A phenylalanine near the start of a helix is the landmark of this site on an acyl carrier protein from Streptomyces. Both chains of the starting antibody Fv gather around its ring, while their loops extend along the same helix and onto neighbouring surface.

Target sequence: MFDEMRSQMSQTPGTENGADRIPELWAEVLGAGSDPNLGFLENGGDSFRALTLSTRIHEETGVEIDFLDILESENVHALRDLLRSAADSS

Starting antibody: VH: EVQLVQSGAEVKKPGSSVKVSCKASGGNFRNSLISWVRQAPGQGLEWMGVILPLYGLADYAQKFQGRVTITADESTSTAYMELSSLRSEDTAVYYCARSENVYSLYYILYWGQGTLVTVSS VL: NFMLTQPHSVSESPGKTVTISCTRSSGSIGTSYVQWYQQRPGSAPTTVIYRNSNRASGVPDRFSGSIDSSSNSASLTISGLKTEDEADYYCQSYDPQLPQLVFGGGTKLTVL

Predicted starting complex, target first:
């Protein structure tokens, strides 16, 4: 699962601030059956899954995202926007 | 630098509880992750759970869910692991283990000296 | 869920090189960082390698870690073996879906 998503992401030209990695990392933490249009909590997320995703984002991009903001994300696109905003501020 | 000092060895009866302490010095206690890992005699390392002291957020391995409680006291920079309903197979050395920061969930850099808990009748 | 498999024991002579393997049962070894811990008899573990290949503070450069995606494994390599290297060695990785730390079963290194 993760390798297939990672391979697909690596084929995308012009990766911007690592935001293209967000759908893969989201699914890595929440499971392949997660719905990108539902919130992190609605997909069965919890505090430690949010902390895990924060760690993974930081490792991939160097950007620090508060896991509480991940926990409250309304969908995968909101998380992408959060990453872009945090990266621009750094 | 970063050190983890654990409470002393304990001898317990089956059915009782044990609470092991882990005093941390150095680094940022509230923003680091403290794991508990045990090792039965002659066996390998077994992860029990973790706490992030900042929010008192703890999580536990499935095997220990319902029997283990991990807590932290920021004022004393001390983490605690309490294991209840002890059985003879809970005889082990219990280690606390510390990451560098909240973004270091994957790994341990610092280990406590270990606390032997012996459960016998 | 995945497991990490290590050989039960390895042995080698002083001055030689040994490699201890750590094979991941499912999913790619590269999805999560691998750590290595050393445990001398009667002592607590100490961290030798973190994040696949970084040596912990004070660890000699004769210790190295690597990842091999083709065999889906991590390796700890110890060159210039010394008698003080005799210990148990554990690999460890991370399962982000549980989440939890996953330890290998350990390898006893004998230096003879």
């Amino acid at each position: 699962m993760f390798d297939e998503m990672r391979s697909q992401m690596s084929q995308t030209p012009g990766t911007e601030n690592g935001a293209d990695r967000i759908p893969e990392l989201w699914a890595e933490v929440l499971g392949a059956g997660s719905d990108p249009n539902l919130g992190f909590l609605e997909n069965g997320g919890d505090s430690f899954r949010a902390l895990t995703l924060s760690t993974r984002i930081h490792e991939e991009t160097g950007v620090e995202i508060d896991f509480l903001d991940i926990l409250e994300s309304e969908n995968v696109h909101a998380l992408r926007d959060l990453l872009r905003s945090a990266a621009d501020s750094s | 630098e970063v050190q983890l000092v654990q409470s002393g060895a304990e001898v317990k009866k089956p059915g009782s509880s044990v609470k092991v302490s882990c005093k941390a010095s150095g680094g940022n206690f509230r923003n680091s992750l403290i794991s508990w890992v045990r090792q039965a005699p002659g066996q390998g390392l077994e992860w029990m759970g973790v706490i992030l002291p900042l929010y008192g957020l703890a999580d536990y391995a499935q095997k220990f869910q319902g029997r283990v409680t991990i807590t932290a006291d920021e004022s004393t920079s001390t983490a605690y692991m309490e294991l209840s309903s002890l059985r003879s197979e809970d005889t082990a050395v219990y280690y606390c283990a510390r990451s560098e920061n909240v973004y270091s969930l994957y790994y341990i850099l610092y280990w406590g000296q270990g606390t032997l808990v012996t459960v016998s009748s | 869920n995945f497991m990490l498999t290590q050989p039960h024991s390895v042995s080698e002579s002083p001055g030689k090189t040994v490699t201890i393997s750590c094979t991941r049962s499912s999913g790619s070894i590269g999805t999560s960082y691998v750590q290595w811990y050393q445990q001398r008899p009667g002592s607590a573990p100490t961290t030798v390698i973190y994040r696949n290949s970084n040596r912990a503070s004070g660890v000699p450069d004769r210790f190295s870690g690597s990842i091999d995606s083709s065999s889906n494994s991590a390796s700890l390599t110890i060159s210039g073996l010394k008698t003080e290297d005799e210990a148990d060695y554990y690999c460890q990785s991370y399962d982000p879906q549980l989440p939890q730390l996953v330890f290998g079963g350990g390898t006893k290194l004998t230096v003879l």

All structures and outcomes here are predictions, with no measured affinities behind them. Antibody residues carry the label VH or VL, and unlabelled residues, such as that phenylalanine, F48, belong to the target. Numbering is sequential along each chain. Each round makes one mutation in the parent sequence, the best design so far.

## Round 1: VL Q97R

VL Q97, in CDR-L3, rests against G31 and forms a backbone hydrogen bond with R49. Arginine performs about the same in silico, so the parent sequence stays. The G31 contact disappears but the hydrogen bond survives, suggesting that the backbone matters more here than the side chain.

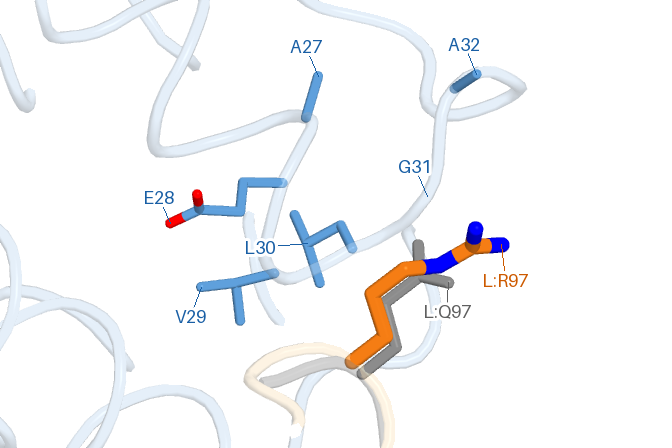
VL Q97R beside target residues A27 to A32, with the old side chain gray, the new one orange and the target's residues blue. Only one of the repeated predictions is pictured each time, with dashes for its possible hydrogen bonds; the text counts only contacts that most of the models share.

## Round 2: VL T31H

VL T31, in CDR-L1, only grazes E28 and R56. Histidine leaves predicted binding essentially unchanged and is not kept. It makes equally little contact with both, which probably explains the tie.

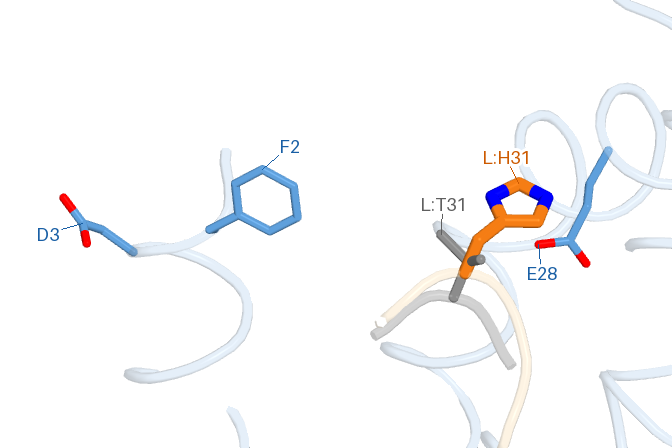
VL T31H with target residues F2, D3 and E28.

## Round 3: VL L98E

VL L98, in CDR-L3, lies at the fringe of R49. The glutamate variant is a comparable predicted binder, and leucine stays. Despite its opposite charge, glutamate forms no salt bridge with R49. Nearby shifts may cancel out: VL Q97 gains a hydrogen bond to the E28 backbone and VL P99 meets R49, while VL P96 loses E28.

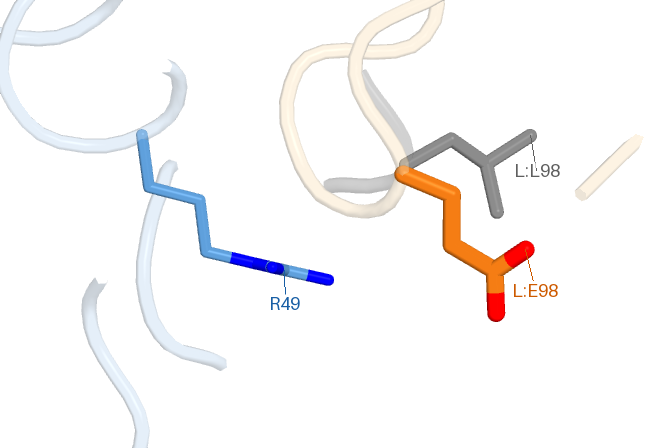
VL L98E with target residue R49.

## Round 4: VL P96L

VL P96, also in CDR-L3, touches only E28. Leucine is predicted to stabilize the complex and enters the parent sequence. It keeps E28 and reaches T52 and R56 on the central helix. VL Q97 also bonds to the E28 backbone, but that bond brings no net gain in round 3, so leucine's wider packing is the likelier cause.

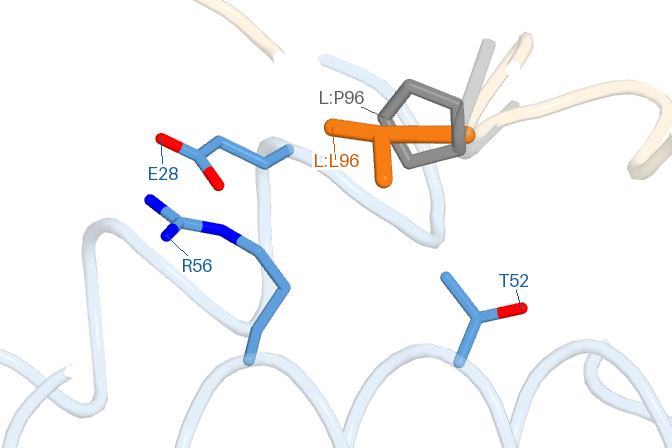
VL P96L with target residues E28, T52 and R56.

## Round 5: VH Y103H

VH Y103, in CDR-H3, lies against H58 and E64. Histidine matches it in silico, and tyrosine remains. The smaller ring retains both contacts, adds T55, and hydrogen-bonds to T55 and E64. Elsewhere, VH L33 gains F48 and VH V102 gains L51, but VH L105 loses T52. The new hydrogen bonds may only repay the cost of taking polar groups out of water.

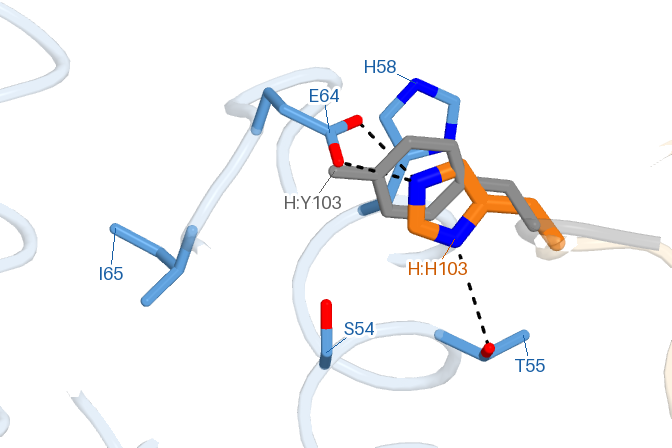
VH Y103H with target residues T55, H58 and E64.

## Round 6: VH A58M

VH A58, in CDR-H2, makes only glancing contact with F48. Methionine is predicted to weaken binding and is dropped. Its contact with F48 is just as faint, so the contacts do not explain the loss.

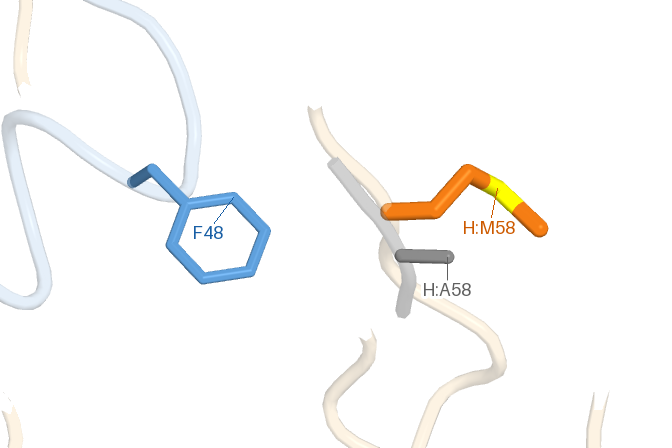
VH A58M with target residue F48.

## Round 7: VH Y103S

Serine now replaces the VH Y103 ring that covers H58 and E64. This variant underperforms in silico and is set aside. Serine loses both partners and merely brushes T55, although VH V102 picks up L51. Since histidine is tolerated, the position seems to need a ring, or at least enough bulk to reach H58 and E64.

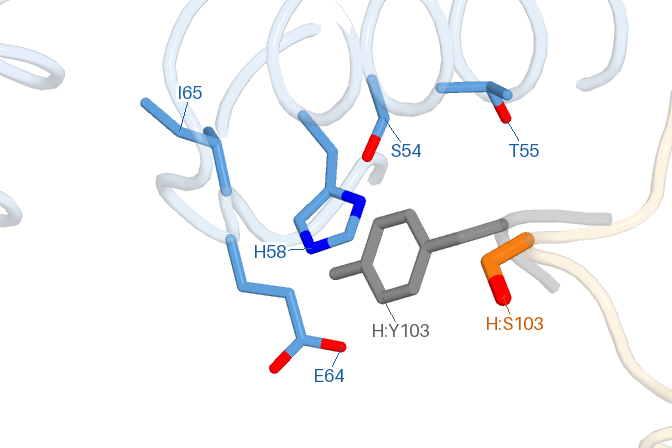
VH Y103S with target residues T55, H58 and E64.

## Round 8: VL P99R

VL P99, in CDR-L3, nestles against F48 and R49. Arginine is predicted to destabilize the complex, so proline stays. Arginine keeps F48 and forms a salt bridge with D46, but places its positive charge near R49. VL Y94 also loses its packing with T52, and VL L98 its backbone hydrogen bond to R49. Repulsion and a less constrained loop plausibly outweigh the salt bridge.

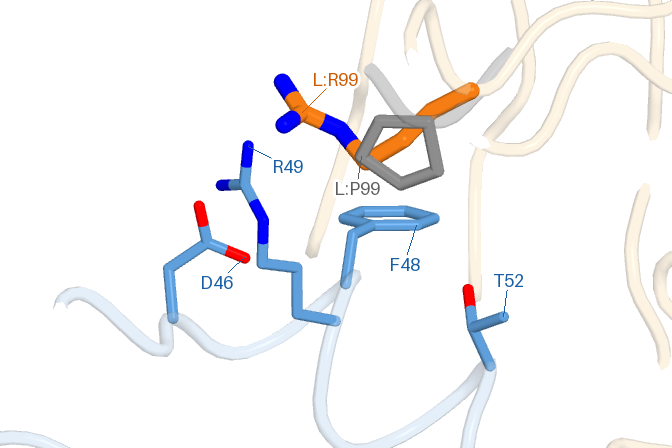
VL P99R with target residues D46, F48, R49 and T52.

## Round 9: VH L105Y

In the current parent sequence, VH L105 of CDR-H3 fits among L51, T52 and T55. The tyrosine variant is a poorer predicted binder and is discarded. Tyrosine loses L51 and only skims the threonines, while neighbouring VH Y106 loses R56. The long, flat side chain probably cannot settle where branched leucine does.

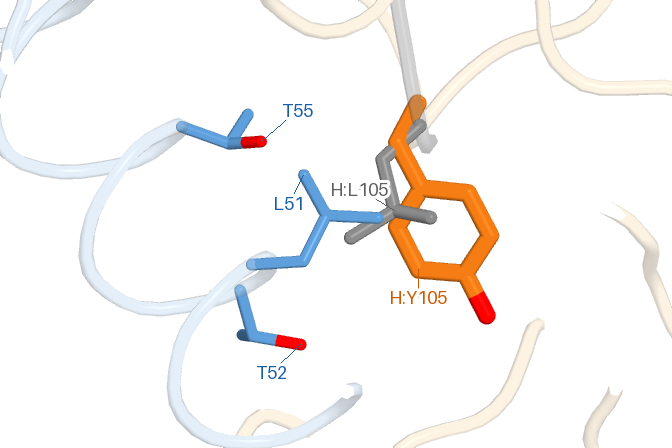
VH L105Y with target residues L51, T52 and T55.

## Round 10: VH Y106F

VH Y106 lies across T55, R56 and E59, and hydrogen-bonds to E59. Phenylalanine is predicted to strengthen binding greatly and joins the parent sequence. The hydrogen bond goes, yet the ring keeps all three partners and adds T52. Removing the hydroxyl likely lets it sit more snugly on the helix, a reminder that a hydrogen bond can cost more than it returns.

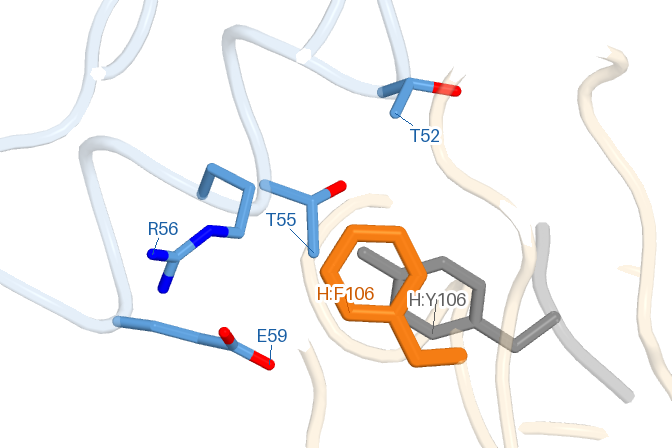
VH Y106F with target residues T52, T55, R56 and E59.

## Round 11: VH L57I

VH L57, in CDR-H2, contacts S47, F48 and F67. Isoleucine makes no appreciable difference in silico and is not adopted. It loses S47 but holds both phenylalanines, while VH L33 gains F48, VH L52 gains L51 and VH Y55 gains L68. Either aliphatic shape appears to suit this hydrophobic patch.

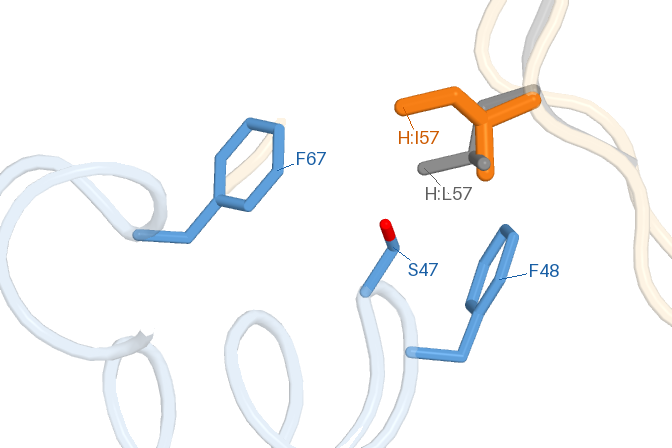
VH L57I with target residues S47, F48 and F67.

## Round 12: VL Y94F

VL Y94, in CDR-L3, presses against T52 and hydrogen-bonds to it. With phenylalanine, predicted binding holds level, and the parent sequence is unchanged. The ring now only grazes F48 and T52; elsewhere, VH Y55 gains L68 and VL Q97 loses V29. The bond to T52 seems dispensable, though removing this hydroxyl brings no benefit.

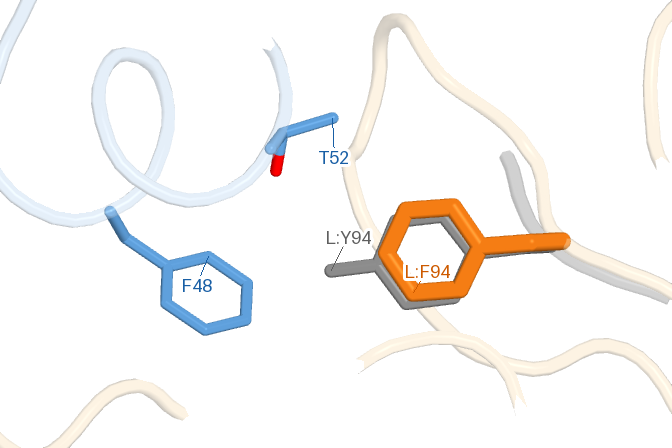
VL Y94F with target residues F48 and T52.

## Round 13: VH N101Q

VH N101, in CDR-H3, has no consistent partner on the target. Glutamine ties with it in silico and is not kept. It finds no steady partner either, which probably explains the tie, even though VH Y55 gains L68 and VH Y103 gains S54.

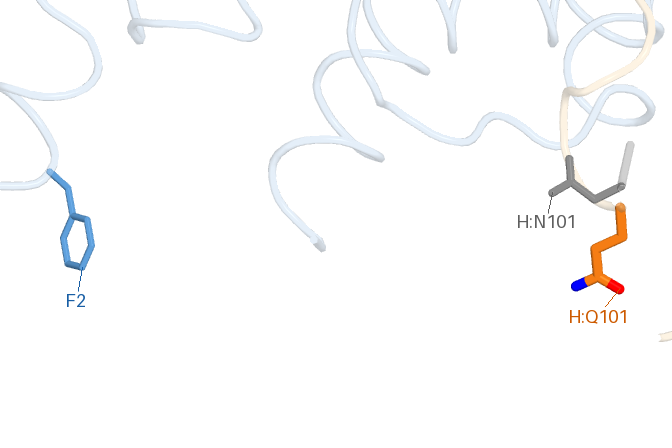
VH N101Q with target residue F2.

## Round 14: VH V50E

VH V50, in CDR-H2, sits against F48. Glutamate is predicted to destabilize the complex, so valine stays. The F48 contact persists, VH L52 gains L51, and VL Y94 loses its hydrogen bond to T52. Round 12 suggests that this bond matters little, leaving an unpaired charge against a hydrophobic ring as the likelier penalty.

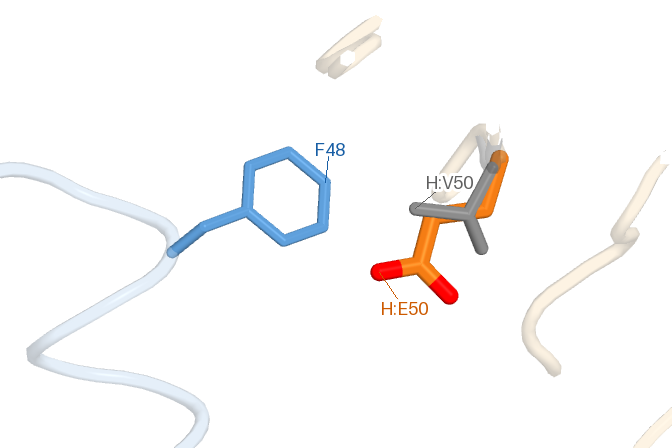
VH V50E with target residue F48.

## Round 15: VL Y33S

VL Y33, in CDR-L1, leans on E59. Serine outperforms it in silico and is carried forward. VL S33 hydrogen-bonds to E59 through both side chain and backbone, while VL Q97 loses V29. A small polar residue probably serves the E59 carboxylate better than a bulky ring does.

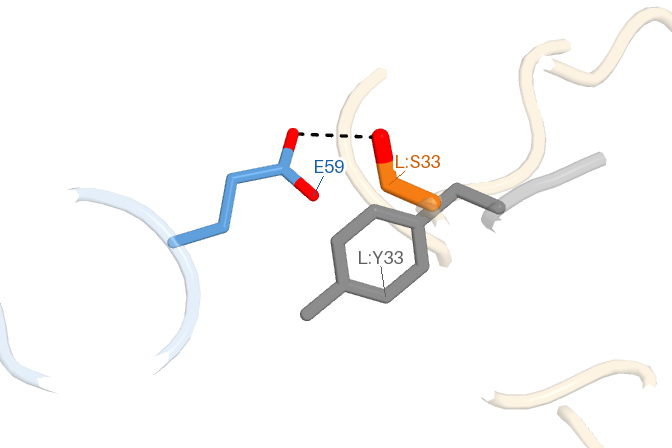
VL Y33S with target residue E59.

## Round 16: VL R51T

VL R51, in CDR-L2, is only marginally in touch with H58 and E59. The threonine variant is an equivalent predicted binder, and arginine stays. Threonine just brushes E59. Arginine has no salt bridge to lose here, so its charge apparently contributes little.

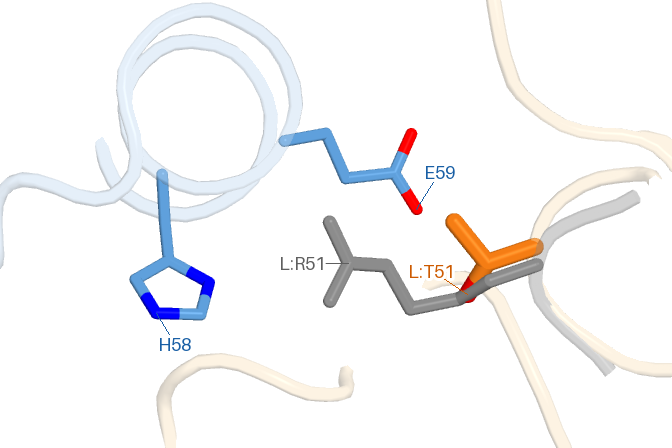
VL R51T with target residues H58 and E59.

## What the target favors

The best design carries VL P96L, VH Y106F and VL Y33S. It is a far better predicted binder than the start, and its interface is modelled with confidence.

Final antibody: VH: EVQLVQSGAEVKKPGSSVKVSCKASGGNFRNSLISWVRQAPGQGLEWMGVILPLYGLADYAQKFQGRVTITADESTSTAYMELSSLRSEDTAVYYCARSENVYSLFYILYWGQGTLVTVSS VL: NFMLTQPHSVSESPGKTVTISCTRSSGSIGTSSVQWYQQRPGSAPTTVIYRNSNRASGVPDRFSGSIDSSSNSASLTISGLKTEDEADYYCQSYDLQLPQLVFGGGTKLTVL

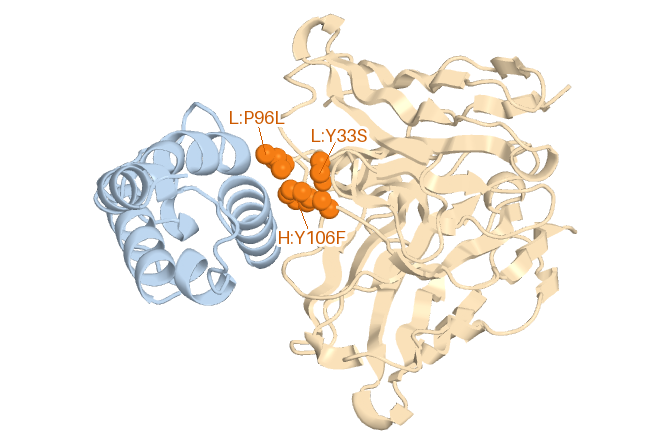
The final complex, with the target pale blue, the antibody pale orange and the side chains of VL P96L, VH Y106F and VL Y33S as orange spheres.

The predictions favor close hydrophobic packing along the helix from L51 to E59: leucine at VH 105 and VL 96, and above all phenylalanine at VH 106. VH 103 does best with a ring, tyrosine or histidine, reaching H58 and E64. At VL 33, they favor a small hydrogen-bonding partner for E59.

Around F48 and F67, the modelled interface rests on largely nonpolar contacts from VH V50, VH L52, VH Y55 and leucine or isoleucine at VH 57. VL P99 covers F48 and R49, while the adjacent backbone hydrogen-bonds to R49. The changes to avoid, by these predictions, are negative charge at VH 50 against F48, positive charge at VL 99 beside R49, added bulk at VH 105 or VH 58, and a side chain too short to reach the target at VH 103.